# Fitting a minibinder to a bacterial glutaredoxin

How can one small protein satisfy both an oily helix and a patch of exposed backbone and charged side chains? The first calls for nonpolar packing, the second for well-placed polar partners. Both occur at this site on a glutaredoxin domain-containing protein from Gammaproteobacteria.

The target sequence is: MNIRKIKKYLLPTLLYGAVAYSLFFIYQDQIRVLTQEVSAREIDPQCDIIMYTTADCPYCKKAKKYLASQGAQWCEKDIEWSDEDMAMFRKLGGKGTPLTIIGNQVIGGYVKSRFDQALQQLK

The starting binder, two helices joined by a loop, is: DDAAELARLLRRSARLARKILKLAIRYKNLKNEVDAKEANYRPLPEYREGATGDSPAELKEEMRKTMAVLMATMIEQIRVNQRIEAIANA

Structure prediction before any mutation:
């Protein structure tokens, strides 16, 4: 393959980089969900449920109240006090708190129906 | 001539690329705000910048408008880039 053919195939890549990057940037969460496999026990072997929190987190209070009402036990990880916990929170796609892992399901925010489904599967 | 037109088209393609990136960022920020309001979570500070009091319905309409402009801008850049390729490969 000569140098002219190499330039022919490389030029479109350089010209269309913004389009390609923008589409990946917009859809990266869907890509992450399709490719991510994680469970709470892989992060912390003592925990079937992990909740990432901050000190100022009104929906964390609601989520904890609900888990307690269901007899669940969880490990709480405050992302403001641990760089390691913040790094894992971001790796999981966390954008805000709570971010809860129940078994192998990562749940952003407090969503009762998703909590119920994940708790049932954990049994 | 071809050299002047190529220079003009390259500058236009670069301007369109910057616009595409800005629109993508705007779209993602709107989506993050909708997600936060619908999923009951407190966004981290970096996801709260530019947040408004707008309802999820209003935000979704702005997302639709932003995506429409983004797609139109991508189509225009593709057209410009095809012209660049035709000149460069002639």
């Amino acid at each position: 393959m000569n140098i002219r053919k190499i330039k022919k195939y490389l030029l479109p890549t350089l010209l269309y980089g913004a389009v390609a990057y923008s589409l990946f940037f917009i859809y990266q969460d869907q890509i992450r969900v399709l490719t991510q496999e994680v469970s709470a026990r892989e992060i912390d072997p003592q925990c079937d449920i992990i909740m990432y929190t901050t000190a100022d987190c009104p929906y964390c209070k609601k989520a904890k109240k609900y888990l307690a009402s269901q007899g669940a036990q969880w490990c709480e990880k405050d992302i403001e006090w641990s760089d390691e916990d913040m790094a894992m929170f971001r790796k999981l796609g966390g954008k805000g708190t709570p971010l809860t892992i129940i078994g192998n399901q990562v749940i952003g925010g407090y969503v009762k129906s998703r909590f119920d489904q994940a708790l049932q599967q954990l049994k | 001539d071809d050299a002047a037109e190529l220079a003009r088209l390259l500058r236009r393609s670069a301007r369109l690329a910057r616009k595409i990136l800005k629109l993508a960022i705007r779209y993602k920020n709107l989506k993050n705000e909708v997600d936060a309001k619908e999923a009951n979570y407190r966004p981290l500070p970096e996801y709260r910048e530019g947040a408004t009091g707008d309802s999820p319905a209003e935000l979704k309409e702005e997302m639709r408008k932003t995506m429409a402009v983004l797609m139109a801008t991508m189509i225009e850049q593709i057209r410009v880039n095809q012209r660049i390729e035709a000149i460069a490969n002639a």

Every structure and binding outcome here is computed, and none is measured. Each round alters the baseline, the best design so far. Substitutions always refer to the binder.

## Round 1

Binder I25 and K28, in the first helix, rest on target F25, while loop residue L44 meets target F89. What does I25A/K28Y/L44K do?

It is predicted to be severely damaging, and no reliable complex emerges. Shrinking one nonpolar side chain and charging another plausibly undermines both patches.

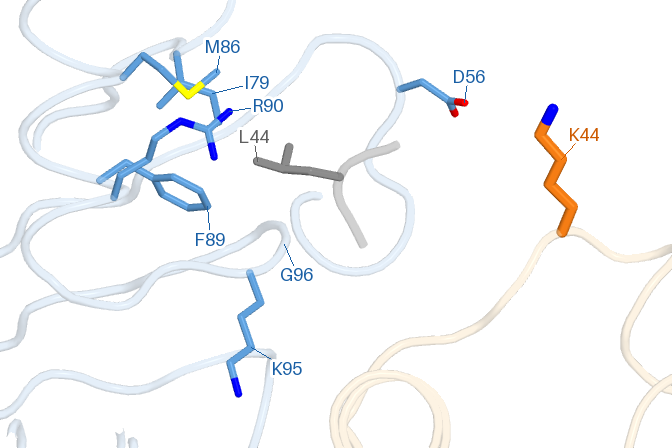
L44K overlaid on the baseline pose near target I79, F89 and K95, with the old side chain gray, the new one orange and target residues blue. Here and below, any dashes link polar atoms that lie close in one sampled model; the text goes by what most predictions agree on, which may be fewer bonds.

## Round 2

What about A24Q/Y47E/E85K? Binder A24 sits against target S22 and I26, Y47 against target K95, and second-helix E85 against target L15.

The prediction is again heavy damage, with no dependable pose. Glutamine may crowd the space that alanine fills, though any of these substitutions could be responsible.

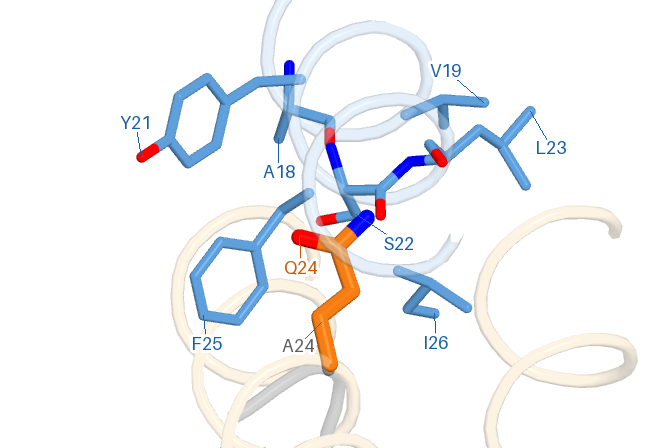
A24Q overlaid on the baseline pose beside target S22, F25 and I26.

## Round 3

In the binder loop, N40 hydrogen-bonds to target Y110 and R42 forms a salt bridge with target D56. K28 touches target F25, and D35 has no steady partner. How does K28T/D35Y/N40F/R42E fare?

This set is predicted to be damaging, and its placement is uncertain. Putting glutamate near an aspartate may turn attraction into repulsion.

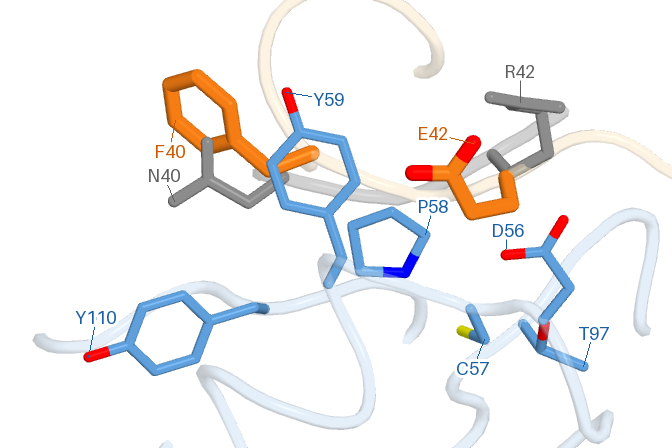
R42E and N40F with target D56, P58, Y59 and Y110.

## Round 4

Binder K31 grazes target Q30, while L44, Y47 and E85 contact target F89, K95 and L15, respectively. Does K31E/L44Y/Y47F/E85I suit these surfaces?

The combination is predicted to be highly damaging. Without a trustworthy pose, contacts cannot tell us why.

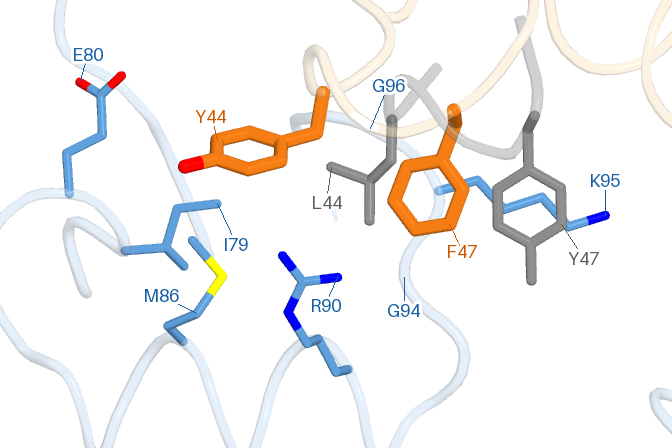
L44Y and Y47F near target I79, R90 and K95.

## Round 5

Binder Y41 lies across target K95, G96 and G109, E46 pairs with target R90, and E85 touches target L15. What follows from Y41E/E46Q/E85N?

A damaging effect is predicted. E41 keeps the glycine contacts but leaves target K95, as does binder N32's hydrogen bond. Q46 and N85 only brush the target. Losing the ring and the salt bridge probably contributes.

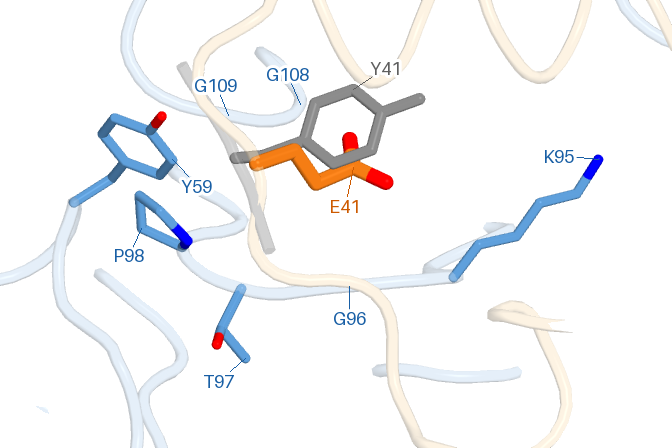
Y41E beside target K95, G96 and G109.

## Round 6

How about A24G/K31Q/N40I/R42Y? Binder A24 and K31 face the target helix at I26 and Q30, while N40 and R42 engage target Y110 and D56.

The set is predicted to be very damaging, leaving no credible pose. Glycine can loosen a helix, and tyrosine cannot form arginine's salt bridge, so either could contribute.

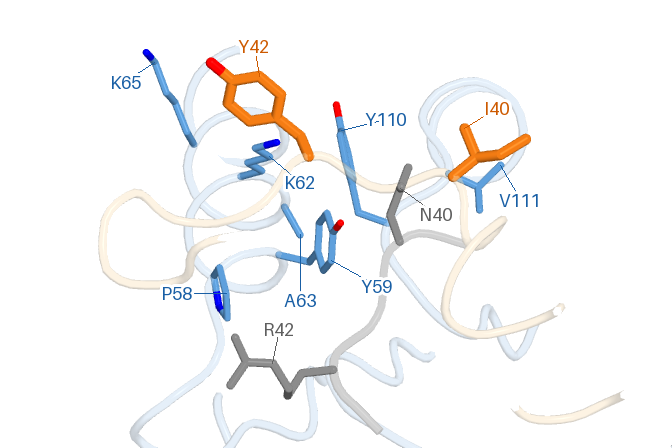
R42Y and N40I overlaid on the baseline pose near target P58, Y59 and Y110.

## Round 7

Binder R12 has no steady target contact, A39 pairs backbones with target Y110, and E85 rests on target L15. What does R12E/A39N/E85I bring?

It is predicted to be strongly advantageous and becomes the baseline. N39 keeps the backbone bond and reaches target V111, while I85 packs against target P12 and L15. E12 stays out of contact.

Isoleucine plausibly suits this oily patch better than a charge does. Still, no substitution is isolated, and E85I also appears in the damaging round 4 set.

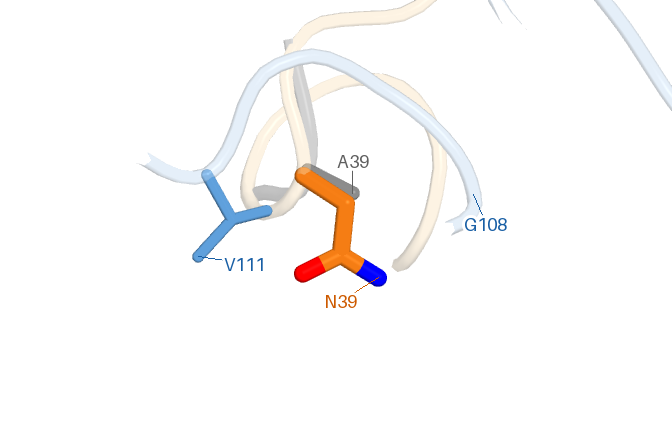
A39N with target G108 and V111.

## Round 8

Binder I20 touches target A18, M74 covers target V19 and L23, and A88 forms a backbone hydrogen bond to target K7. Where does I20W/M74L/A88D lead?

The result is predicted to be sharply damaging. W20 reaches target V19, S22 and L23, but L74 and D88 barely make contact, and binder L21 loses target A18 and Y21. The bulky tryptophan may wedge the helices apart.

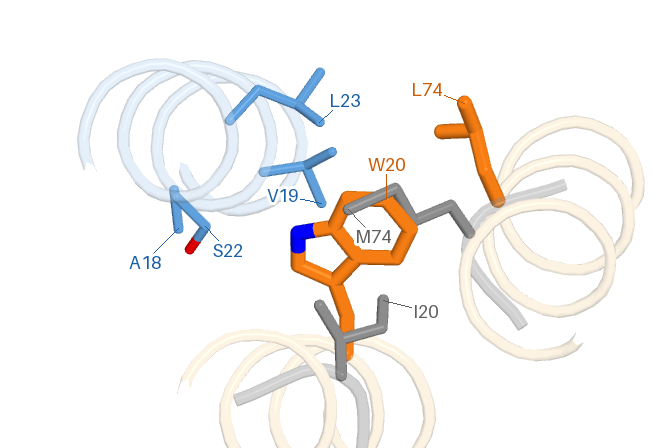
I20W and M74L against target A18, V19, S22 and L23.

## Round 9

What happens with L21M/K28Q/Y41F/L70Y? Binder L21 contacts target A18 and Y21, K28 bonds to target F25 and Q28, Y41 covers target K95, and L70 skims target I26.

These substitutions are predicted to be damaging. Yet F41 keeps tyrosine's contacts, Y70 hydrogen-bonds to target S22 and L23, and binder Q28 bonds to target I26. M21 trades target A18 for F25, and binder A24 loses target S22. Shifted helix packing may outweigh the new bonds.

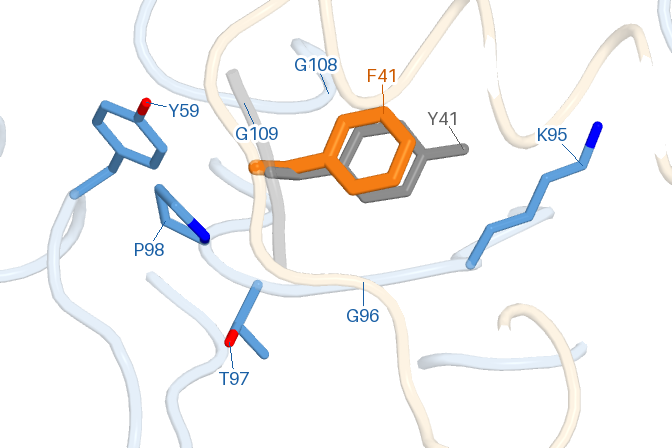
Y41F beside target K95, G96 and G109.

## Round 10

Binder A24 adjoins target S22 and I26, R42 pairs with target D56, L44 meets target I79 and F89, and I85 touches target P12 and L15. What comes of A24F/R42T/L44E/I85M?

The change is predicted to be deeply damaging. T42 loses the salt bridge, E44 loses target I79, and M85 adds target L11. F24 moves onto target F25 while binder L21 and I25 disengage, suggesting that the ring displaces its helix.

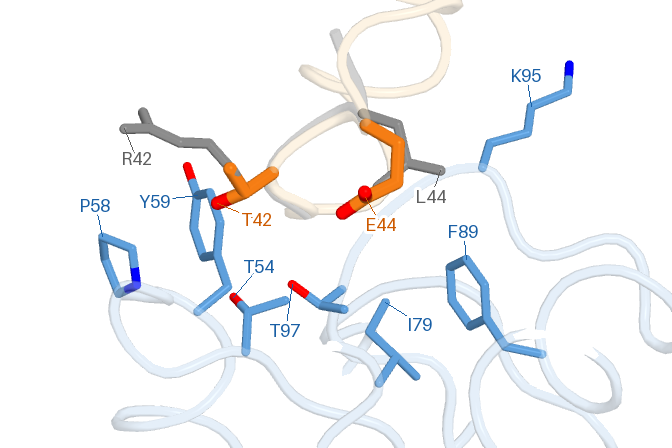
L44E and R42T near target P58, I79, F89 and T97.

## Round 11

How does the baseline respond to L10D/A24Y/R42E/N81A? Binder L10 grazes target L15 and N81 bonds to its backbone, while A24 and R42 face target S22 and D56.

The set is predicted to be damaging. D10 and A81 make no steady contact, and E42 keeps its backbone bond to target T97 but loses D56. Y24 leans on target F25 as binder I25 lets go, again suggesting crowding.

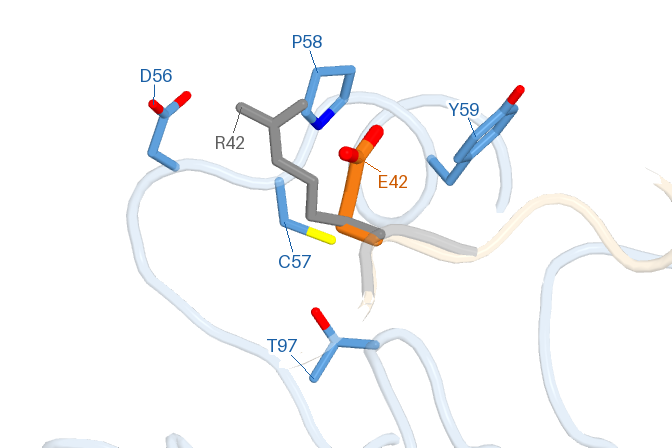
R42E with target D56, C57, P58 and Y59.

## Round 12

Binder I20 and M67 contact target A18 and I26, Q82 brushes target Y16, and L44 pairs backbones with target K95. What is the effect of I20K/L44P/M67V/Q82D?

It is predicted to be severely damaging, with no convincing complex. Proline lacks a backbone NH and may disrupt the loop pairing, while lysine brings charge to an oily face.

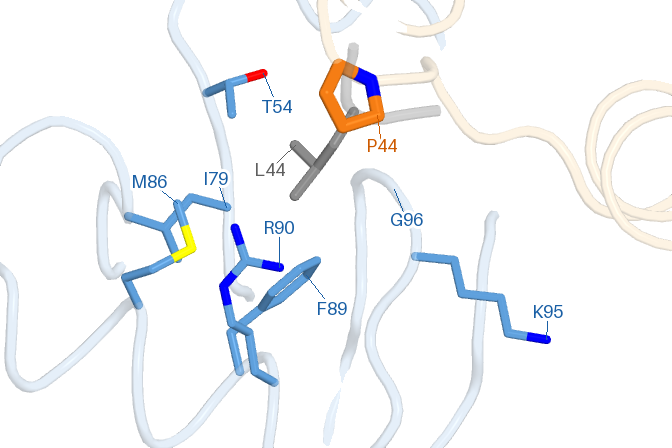
L44P overlaid on the baseline pose near target F89, K95 and G96.

## Round 13

And I25T/R48A/Q77H? Binder I25 leans on target F25, R48 has no steady partner, and Q77 skims target L15 and V19.

These are predicted to be tolerated, with essentially no change, so the baseline stays. T25 only grazes target F25, A48 remains free, and H77 touches as lightly as glutamine. These positions appear peripheral.

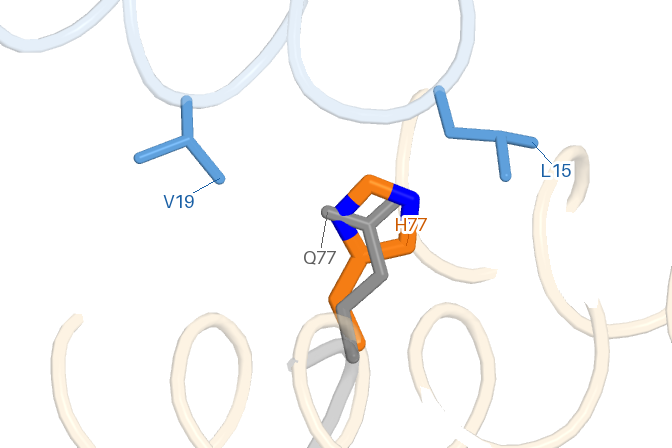
Q77H beside target L15 and V19.

## Round 14

Binder L44 rests on target I79 and F89, K31 brushes target Q30, and V34 and K60 lack steady contacts. What does K31Q/V34L/L44F/K60R do?

This combination is predicted to be advantageous and is carried forward. F44 keeps leucine's contacts and adds packing on target K95 and G96. Q31 makes only glancing contact, L34 and R60 make none, and binder K28 loses its hydrogen bonds.

Fuller packing by phenylalanine is a plausible but unisolated cause. Tyrosine here belongs to the damaging round 4 set, so a ring alone is no guarantee.

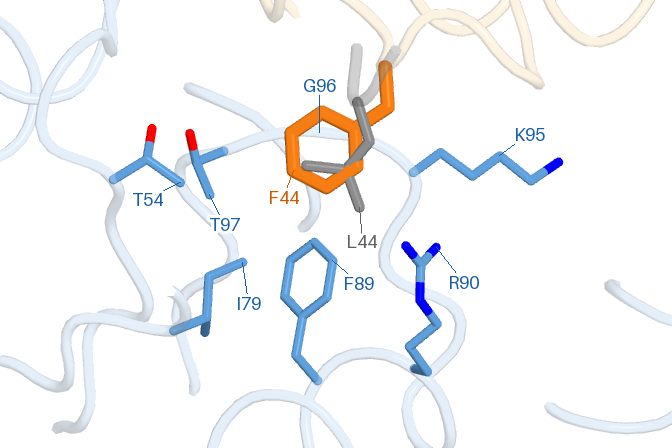
L44F among target I79, F89, K95 and G96.

## Round 15

Binder N32 hydrogen-bonds to target K95, Y41 packs against it, and A88 bonds to target K7. How does N32L/Y41R/A88L compare?

Substantial damage is predicted. L32 touches target K95 without a hydrogen bond, R41 puts a positive charge beside it, and L88 rests on target L11. Repulsion and lost polar bonds are likely costs.

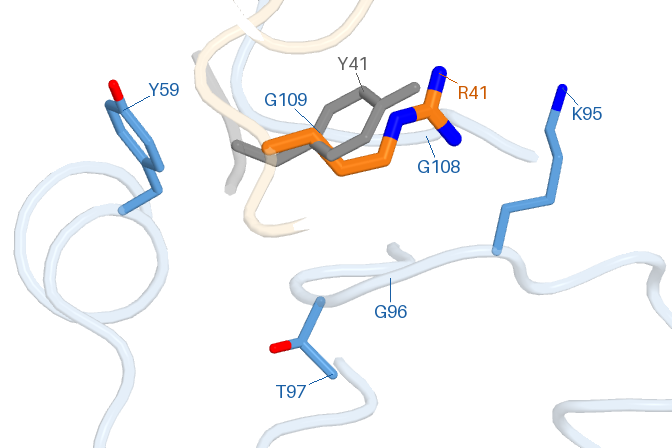
Y41R near target K95, G96, G108 and G109.

## Round 16

What of S13V/R42W/F44D? Binder S13 grazes target L15, R42 pairs with target D56, and F44 lies on target I79 and F89.

The set is predicted to be strongly damaging. V13 loses contact, W42 forfeits the salt bridge, and binder I20 and L21 leave target A18. D44 gains a salt bridge to target R90, which apparently cannot make up for the lost packing and other changes.

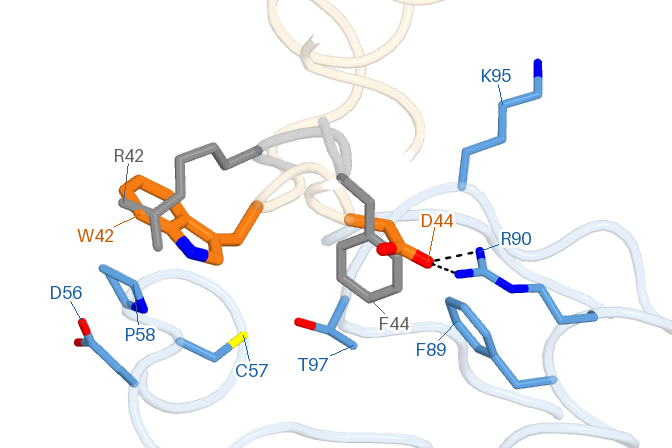
F44D and R42W with target D56, P58, F89 and R90.

## What this target wants

The best design comes from round 14 and carries R12E/K31Q/V34L/A39N/L44F/K60R/E85I. Its interface is confidently modelled, and it is predicted to be strongly advantageous relative to the start.

Its sequence is: DDAAELARLLRESARLARKILKLAIRYKNLQNELDAKENNYRPFPEYREGATGDSPAELREEMRKTMAVLMATMIEQIRVNQRIIAIANA

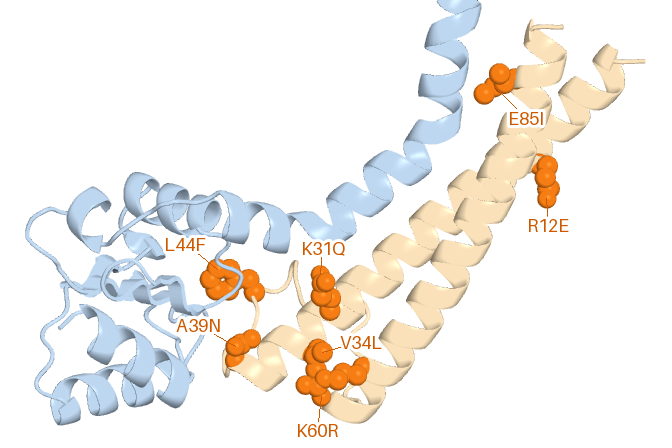
The whole final complex, with the target pale blue, the binder pale orange and side chains that differ from the start as orange spheres.

Because substitutions come in groups, these preferences are inferences. Along the target helix, the predictions favor nonpolar binder residues at I20, L21, M74, I78, I84 and I85, a small alanine at 24, and N81 bonding to target L15's backbone.

In and around the loop, they favor N39 and N40 pairing with target Y110, and F44 against target I79 and F89. Target K95 is best served by binder Y41 for packing and N32 for hydrogen bonding, while target D56 and R90 call for opposite charges at binder R42 and E46.

The predictions disfavor bulk at binder positions 20 and 24, charge at 41 or 44, proline at 44, and giving up arginine at 42.